# Fitting a nanobody to a Clostridium DUF2577 protein

The starting design was a 117-residue nanobody, modelled against a patch of strands and loops on a DUF2577 domain-containing protein from Clostridium. Nothing was measured in a lab: every structure and outcome here was computed. Residues are numbered sequentially along each chain, without an antibody numbering scheme.

Target: MDYGIEFAQWLKKRNNKDRIGTTIGEVVRGGLDYRISIMDNKLYLDPSNSTLCNSLKDRVEERTIELNNTSYNAKITYSNILKKYDKVLVIENESGQHFFIVDKI

Starting nanobody: EVQLVESGGGLVQPGGSLRLSCVGSGRLSGFNSLGWYRQAPGQEPEFLARITNKGETIYADSVKGRFTISRDLAKSTVYLQMDYLKPEDTAVYYCNARGSRPPDDAWGQGTQVTVSS

Structure prediction before any mutation:
């Protein structure tokens, strides 16, 4: 068997990105118990099989703000970031058993 | 199909405790987490807690520290331990089973919890 042919075939398989593809999800429900539909309602994502990126989490952040050389502590509340019908970018992990919900689109 | 039956609701004084149970039967293999919601008359349903098949738990801020979700996989049962109950905890409590594929979520019929002096 020609080693060069086997190597070329291996490279084609390695370059198949189906397992690390991107897809678009639609939010069914936001909040802590979120649910996101992908693949035309054939698969649903929630906290058991996916991770929200921090920008999509409802949360409270503390920030230091400088105004006229004076520092202030501020509290920023992010609530209701994901709403029903929002579209989100979704990326599956290498194994296909876990998904990352990256941002709204 | 999956059937969920809640029990353990009732009347309790403020500051008291209740333990709700939800027993699942039927074809459970399609579900990977169990949770609790509640609904008071005239209000939207409220998420309370969820436990995944990995044992990870999620609690709403309104009940964190007072409610504890747990499960017994051998009995196909999920529990909600509710401590330091307040009148605003009065609602119908629903058990939920959720999976990654259709059909939709499975829900129980609900059990009434009333917290009243």
């Amino acid at each position: 068997m020609d080693y060069g042919i086997e190597f070329a075939q291996w490279l084609k398989k390695r370059n198949n990105k189906d397992r690390i593809g991107t897809t678009i999800g639609e939010v069914v429900r936001g909040g802590l118990d979120y649910r996101i539909s992908i693949m035309d309602n054939k698969l649903y994502l929630d906290p058991s099989n996916s991770t929200l990126c921090n920008s999509l989490k409802d949360r409270v952040e503390e920030r230091t703000i400088e105004l006229n050389n004076t520092s202030y502590n501020a509290k920023i509340t992010y609530s209701n970031i994901l709403k029903k019908y929002d579209k989100v970018l979704v990326i599956e992990n290498e194994s296909g058993q876990h998904f990352f919900i990256v941002d709204k689109i | 199909e999956v059937q969920l039956v809640e029990s353990g609701g009732g009347l309790v004084q403020p500051g008291g405790s209740l333990r709700l149970s939800c027993v699942g039967s039927g074809r459970l293999s399609g579900f990977n987490s169990l949770g609790w919601y509640r609904q008071a008359p005239g209000q939207e349903p409220e998420f309370l807690a969820r436990i995944t098949n990995k044992g990870e738990t999620i609690y709403a801020d309104s009940v964190k520290g007072r409610f504890t979700i747990s499960r017994d996989l051998a009995k196909s049962t999920v529990y909600l331990q509710m401590d330091y109950l307040k009148p605003e905890d009065t609602a119908v409590y629903y058990c939920n089973a959720r999976g990654s594929r259709p059909p939709d979520d499975a829900w129980g019929q609900g059990t009434q919890v009333t917290v009243s002096s």

Much of the interface gathered around target L32 and D33. The nanobody's framework residue F47 lay against both, R50 and R98 formed salt bridges with target D33, and Y37 hydrogen-bonded to target R29 and D33. I58 rested on target L32 and P47, while N32 and T52 met target S48. In CDR3, S100 paired backbone to backbone with target Y44, P102 leaned on target K42 and Y44, and G99 and D105 engaged target R35.

Throughout, residues belong to the nanobody unless marked as the target's.

## The CDRs against the target's loops and strand edge

Our calculations indicated that T52Y/S100L strongly favored complex formation relative to the start. In CDR2, Y52 sat against target S48, as threonine had. In CDR3, L100 kept the backbone bond to target Y44 and traded a hydrogen bond with target N49 for packing against it. The larger side chains may have buried more surface, outweighing the lost contacts of I58 with target P47 and R98 with target D46. Both changes were carried forward.

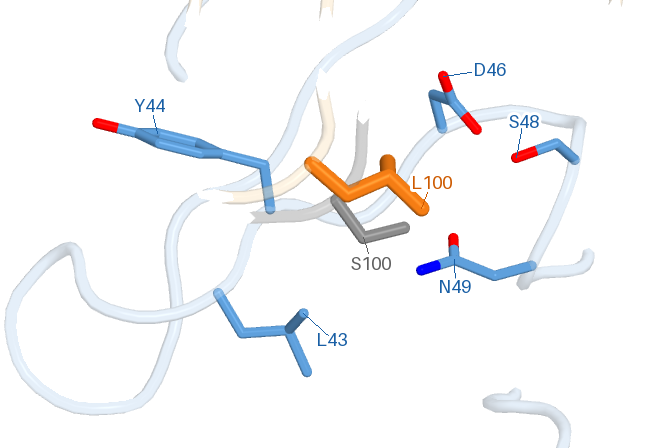
S100L is shown near target Y44 and N49, with the old side chain gray, the new one orange and target residues blue. Each close-up shows one of several predicted models, with close polar atoms joined by dashes; some don't hold up in repeat predictions, and the text doesn't count them.

With G30K/I58L added, the nanobody was predicted to bind better still. Position 30 in CDR1 made no lasting target contact before or after. I58 had by now only grazed target L32 and D33, whereas L58 settled against target L32. Leucine's different branching may suit that hydrophobic spot, though the two changes were not separated. This became the best design so far.

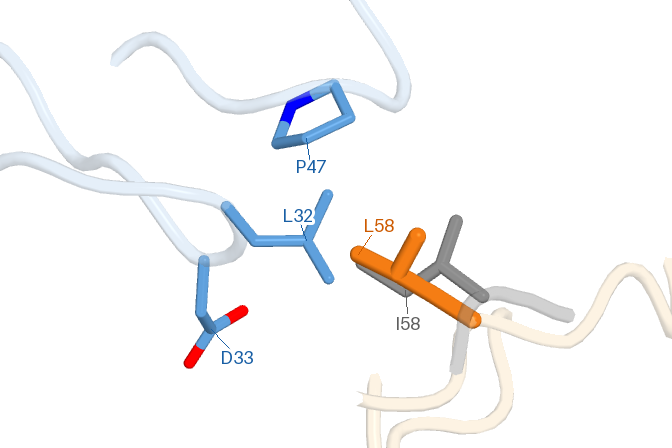
I58L is shown beside target L32, D33 and P47.

Y52S/G99S was computed to rank below the best design so far. The short S52 hardly reached target S48, and S99 lost the backbone hydrogen bond that glycine had made to target R35. N32 also lost its bond to target S48. New packing by L58 and L100 apparently did not compensate.

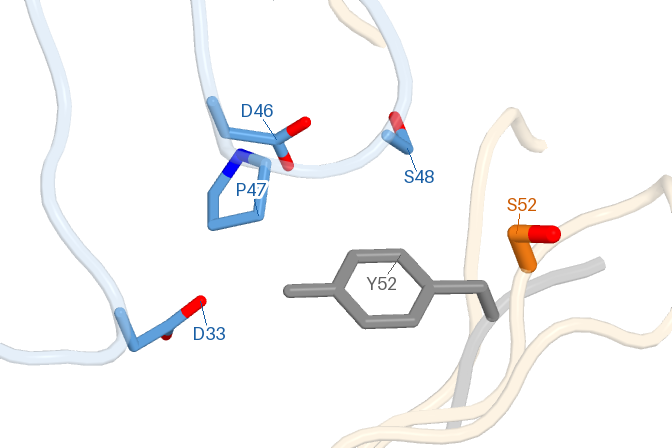
Y52S is shown with target D46, P47 and S48.

The calculations indicated that S33Y/L100Q strongly disfavored the complex. S33 in CDR1 had made no regular target contact, while L100 had met target Y44 and N49. The variant could not be placed reliably, so crowding by tyrosine or a poor fit for polar glutamine remained guesses.

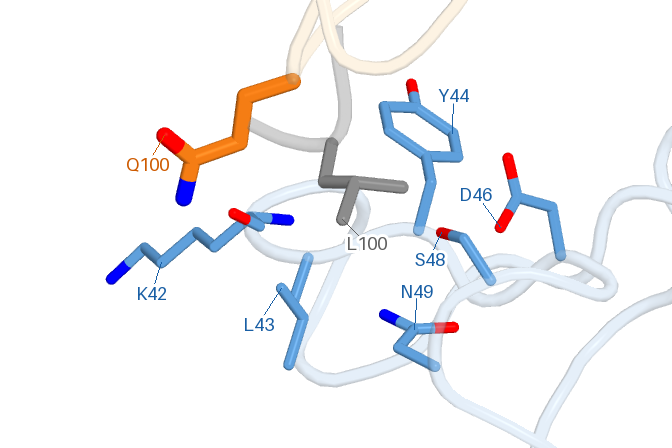
L100Q is laid onto the earlier design's pose, near target Y44 and N49.

As for R50N/L58Q, the nanobody ended up with far worse predicted binding. No dependable pose emerged. Neutral asparagine cannot replace the salt bridge from R50 to target D33, and glutamine is a more polar partner for target L32 than leucine, so either loss could have mattered.

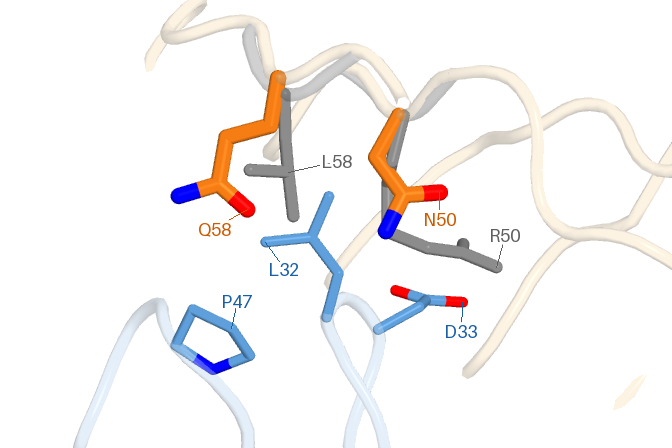
R50N/L58Q is laid onto the earlier design's pose beside target L32, D33 and P47.

Modelling placed L100W/D104Y far below the best design so far. W100 kept the backbone bond to target Y44, but its large ring lay against target Y3, E6 and W10 instead of target N49. In CDR3, D104 had formed a salt bridge with target R35 and touched target Y44, and Y104 did neither. D105 took over the salt bridge, but neither that nor tryptophan's new contacts appeared to be enough.

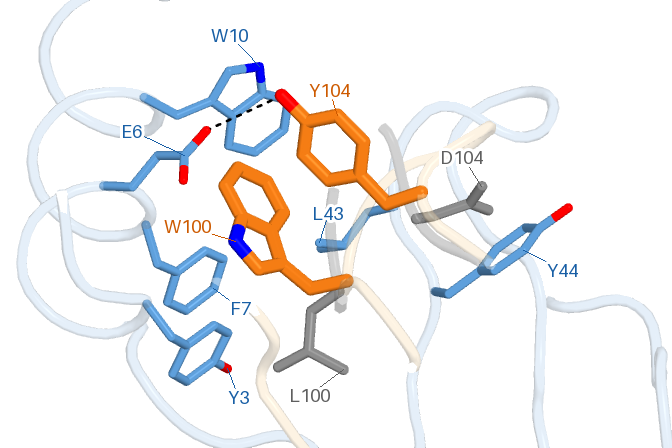
L100W/D104Y is shown with target Y3, E6, W10 and Y44, the old binder laid onto the new pose.

By our calculations, F31Y/Y52N disfavored complex formation. Position 31 in CDR1 had no settled target contact with either ring. N52 gave up the packing of Y52 against target S48, which seemed the likelier cause, even though R98 regained contact with target D46.

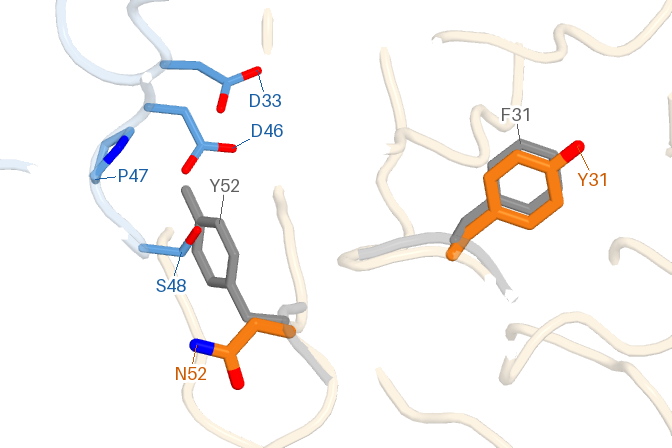
F31Y/Y52N is shown with target D33, D46, P47 and S48.

With L58F/D104W, the nanobody was expected to bind far worse. Bulky aromatics replaced the leucine against target L32 and the aspartate paired with target R35. Crowding and lost charge pairing were both plausible, but the pose was too uncertain to tell.

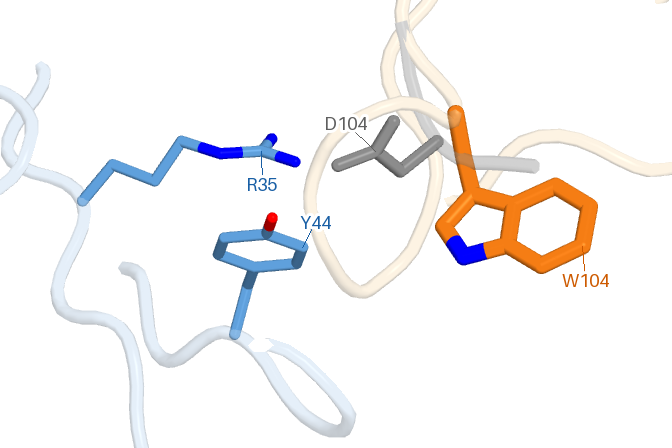
D104W is laid onto the earlier design's pose, next to target R35 and Y44.

The prediction for Y52T/L100G fell far below the best design so far. The changes removed the ring against target S48 and the side chain against target N49, and left no trustworthy pose. Glycine can still make backbone hydrogen bonds, but its flexibility may have made pairing with target Y44 more costly.

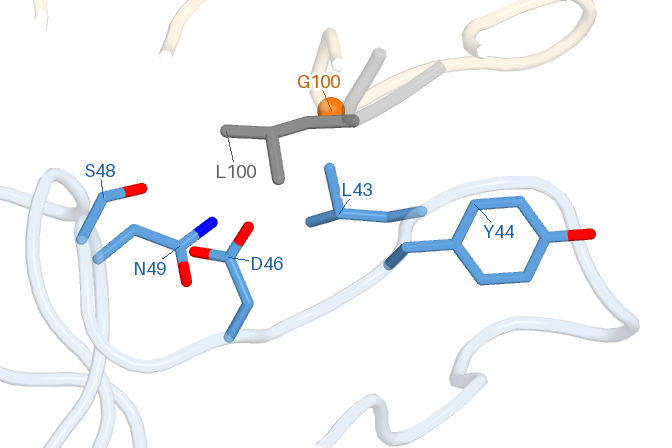
L100G is shown near target L43, Y44 and N49.

## Around target D33 and R35

Our calculations had R50Y/D104M strongly disfavoring the complex. The variant removed the positive charge facing target D33 and the negative charge facing target R35. Its placement was unresolved, but neither neutral replacement can form a salt bridge, which suggested that matching charges mattered here.

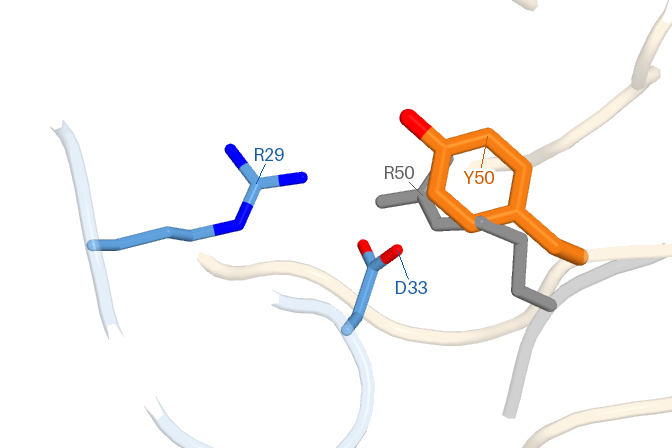
R50Y is shown beside target R29 and D33.

As for Y59W/R98K, predicted binding got worse. Position 59 in CDR2 only brushed target L32 with either side chain. In CDR3, K98 stayed against target R35 and close to the positive charges of target R29 and R35, but lost the salt bridge to target D33. Lysine apparently kept the repulsion without the compensating reach of arginine.

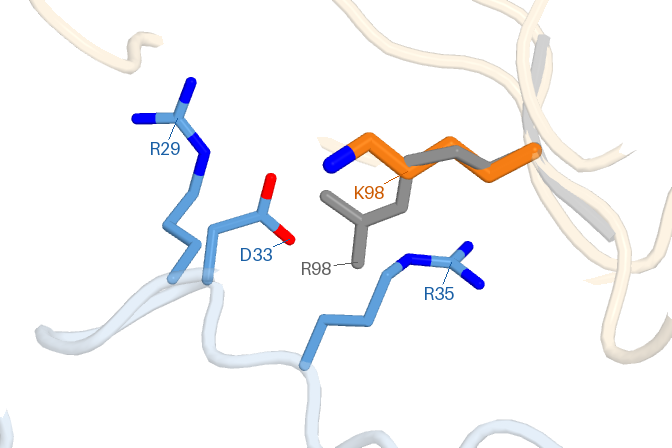
R98K is shown among target R29, D33 and R35, the old binder laid onto the new pose.

G99K/R101N came out below the best design so far in the modelling. K99 lost the backbone bond to target R35. N101 kept arginine's contact with target L43 and added packing and a hydrogen bond at target Y44. The pose shifted, giving Y52 and K54 new bonds but separating Y37 from target R29 and D33, seemingly a poor trade.

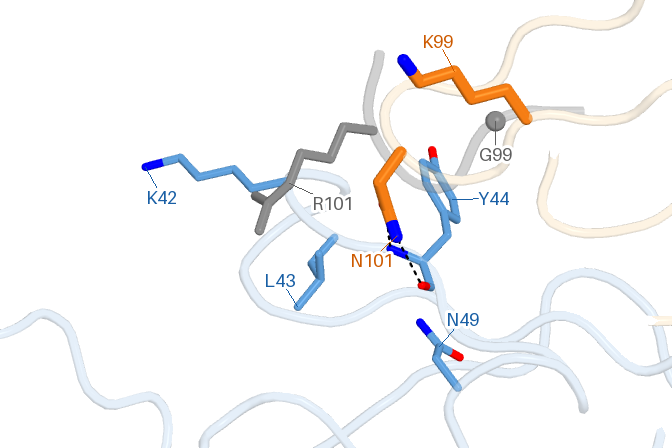
G99K/R101N is shown with target K42, L43, Y44 and N49.

## The target's loops at L32 and S48

The calculations indicated that N32T/L58N worked against complex formation. In CDR1, T32 lost the hydrogen bond to target S48 and only skimmed that loop. N58 still touched target L32 and added a hydrogen bond to its backbone. That bond may not have repaid the loss in CDR1 or the cost of taking a polar group out of water.

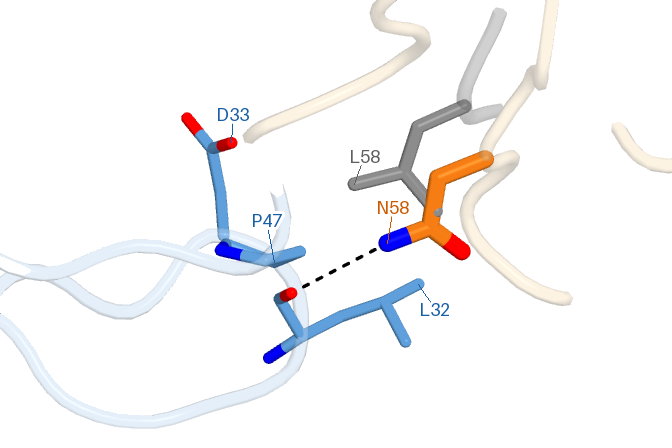
L58N is shown next to target L32, D33 and P47.

With L58Y/Y59F, the nanobody ended up binding far worse in the prediction. Y58 lay against target P47 instead of target L32, while F59 remained as marginal as Y59. The contacts changed little for so large a drop, although both variants with an aromatic at position 58 had now fared badly.

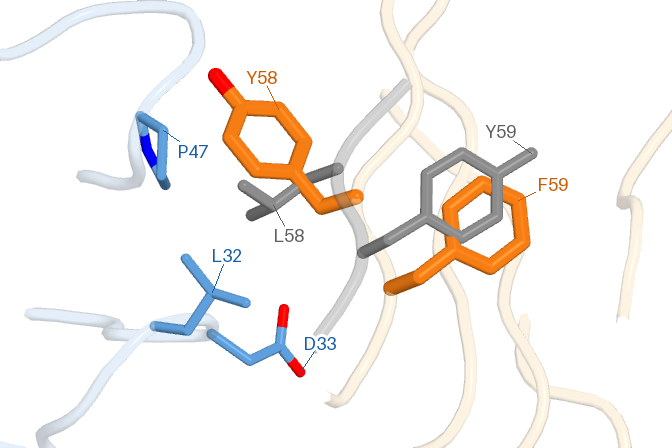
L58Y/Y59F is shown with target L32, D33 and P47.

Modelling put Y52S/L100I far beneath the best design so far. S52 again scarcely met target S48. I100 kept the backbone bond to target Y44 but leaned on target L43 instead of target N49. The drop exceeded that of Y52S/G99S, hinting that isoleucine's branch near the backbone suited position 100 poorly.

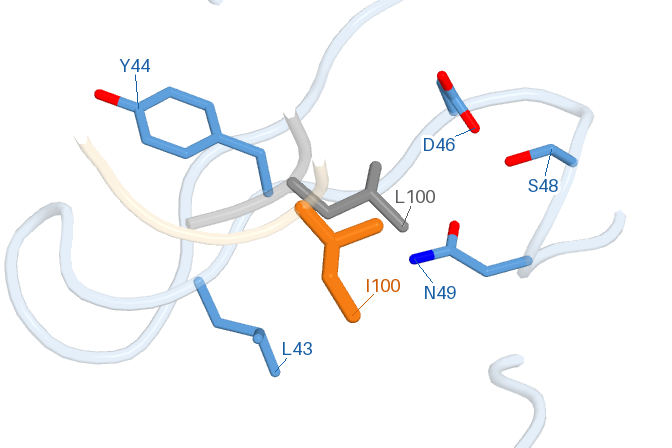
L100I is shown beside target L43, Y44 and N49.

Our calculations indicated that L58I/G99W disfavored the complex. Back as isoleucine, position 58 made only glancing contact with target L32 and D33. W99 kept the backbone bond to target R35 without adding packing, and D105 gained a salt bridge to that residue. The looser fit at target L32 offered one explanation, but a cost from tryptophan could not be excluded.

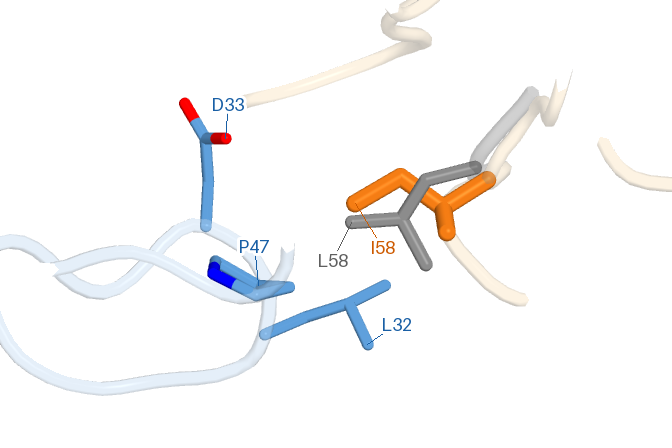
L58I is shown near target L32, D33 and P47.

## CDR3 and the target's strands

As for P102E/D105E, the nanobody was predicted to bind better. E102 exchanged proline's packing against target K42 for a backbone hydrogen bond to target R35. D105 had lacked a steady partner in the best design so far, whereas E105 formed salt bridges with target R29 and R35 and lay against the latter. Glutamate's extra carbon plausibly supplied the reach. P103 also settled against target Y44, although Y37 and L100 lost some packing and R50 came near the like charge of target R29. Both changes were kept.

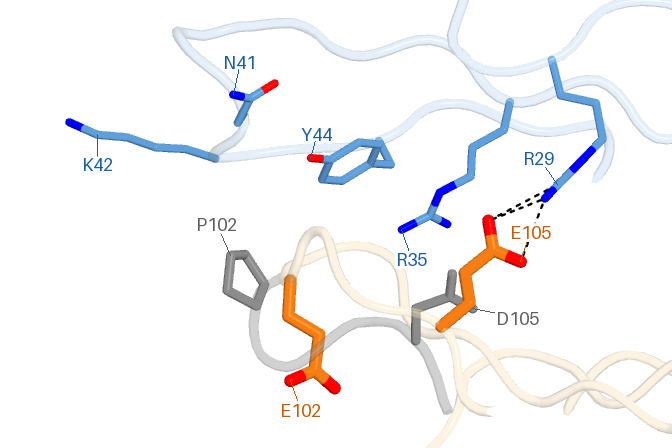
P102E/D105E is shown with target R29, R35, K42 and Y44.

## The whole interface

The best design overall carried G30K/T52Y/I58L/S100L/P102E/D105E. It ranked far above the start in the predictions, with moderate confidence in its modelled interface.

Final nanobody: EVQLVESGGGLVQPGGSLRLSCVGSGRLSKFNSLGWYRQAPGQEPEFLARIYNKGETLYADSVKGRFTISRDLAKSTVYLQMDYLKPEDTAVYYCNARGLREPDEAWGQGTQVTVSS

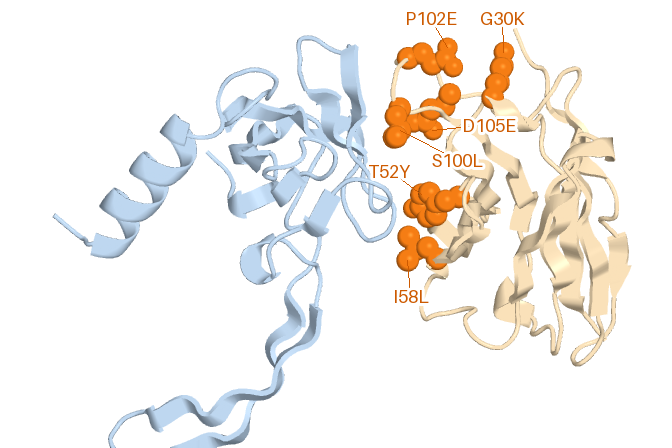
The final complex is shown with the target pale blue, the binder pale orange and side chains that differ from the start as orange spheres.

Because changes came in pairs, the preferences of single positions are inferences. The predictions favor matched charges: arginines at 50 and 98 for target D33, and acidic residues late in CDR3 for target R29 and R35, with E102, D104 and E105 the best combination tried. Framework Y37 and F47 support this patch, though neither was varied.

Around those charges, the predictions favor leucine at 58 against target L32, tyrosine at 52 and asparagine at 32 against target S48, glycine at 99 by target R35, and leucine at 100, where the backbone pairs with target Y44. They argue against aromatic or polar residues at 58, smaller residues at 52, replacing G99 or L100, lysine at 98, and removing the charge at 50 or 104.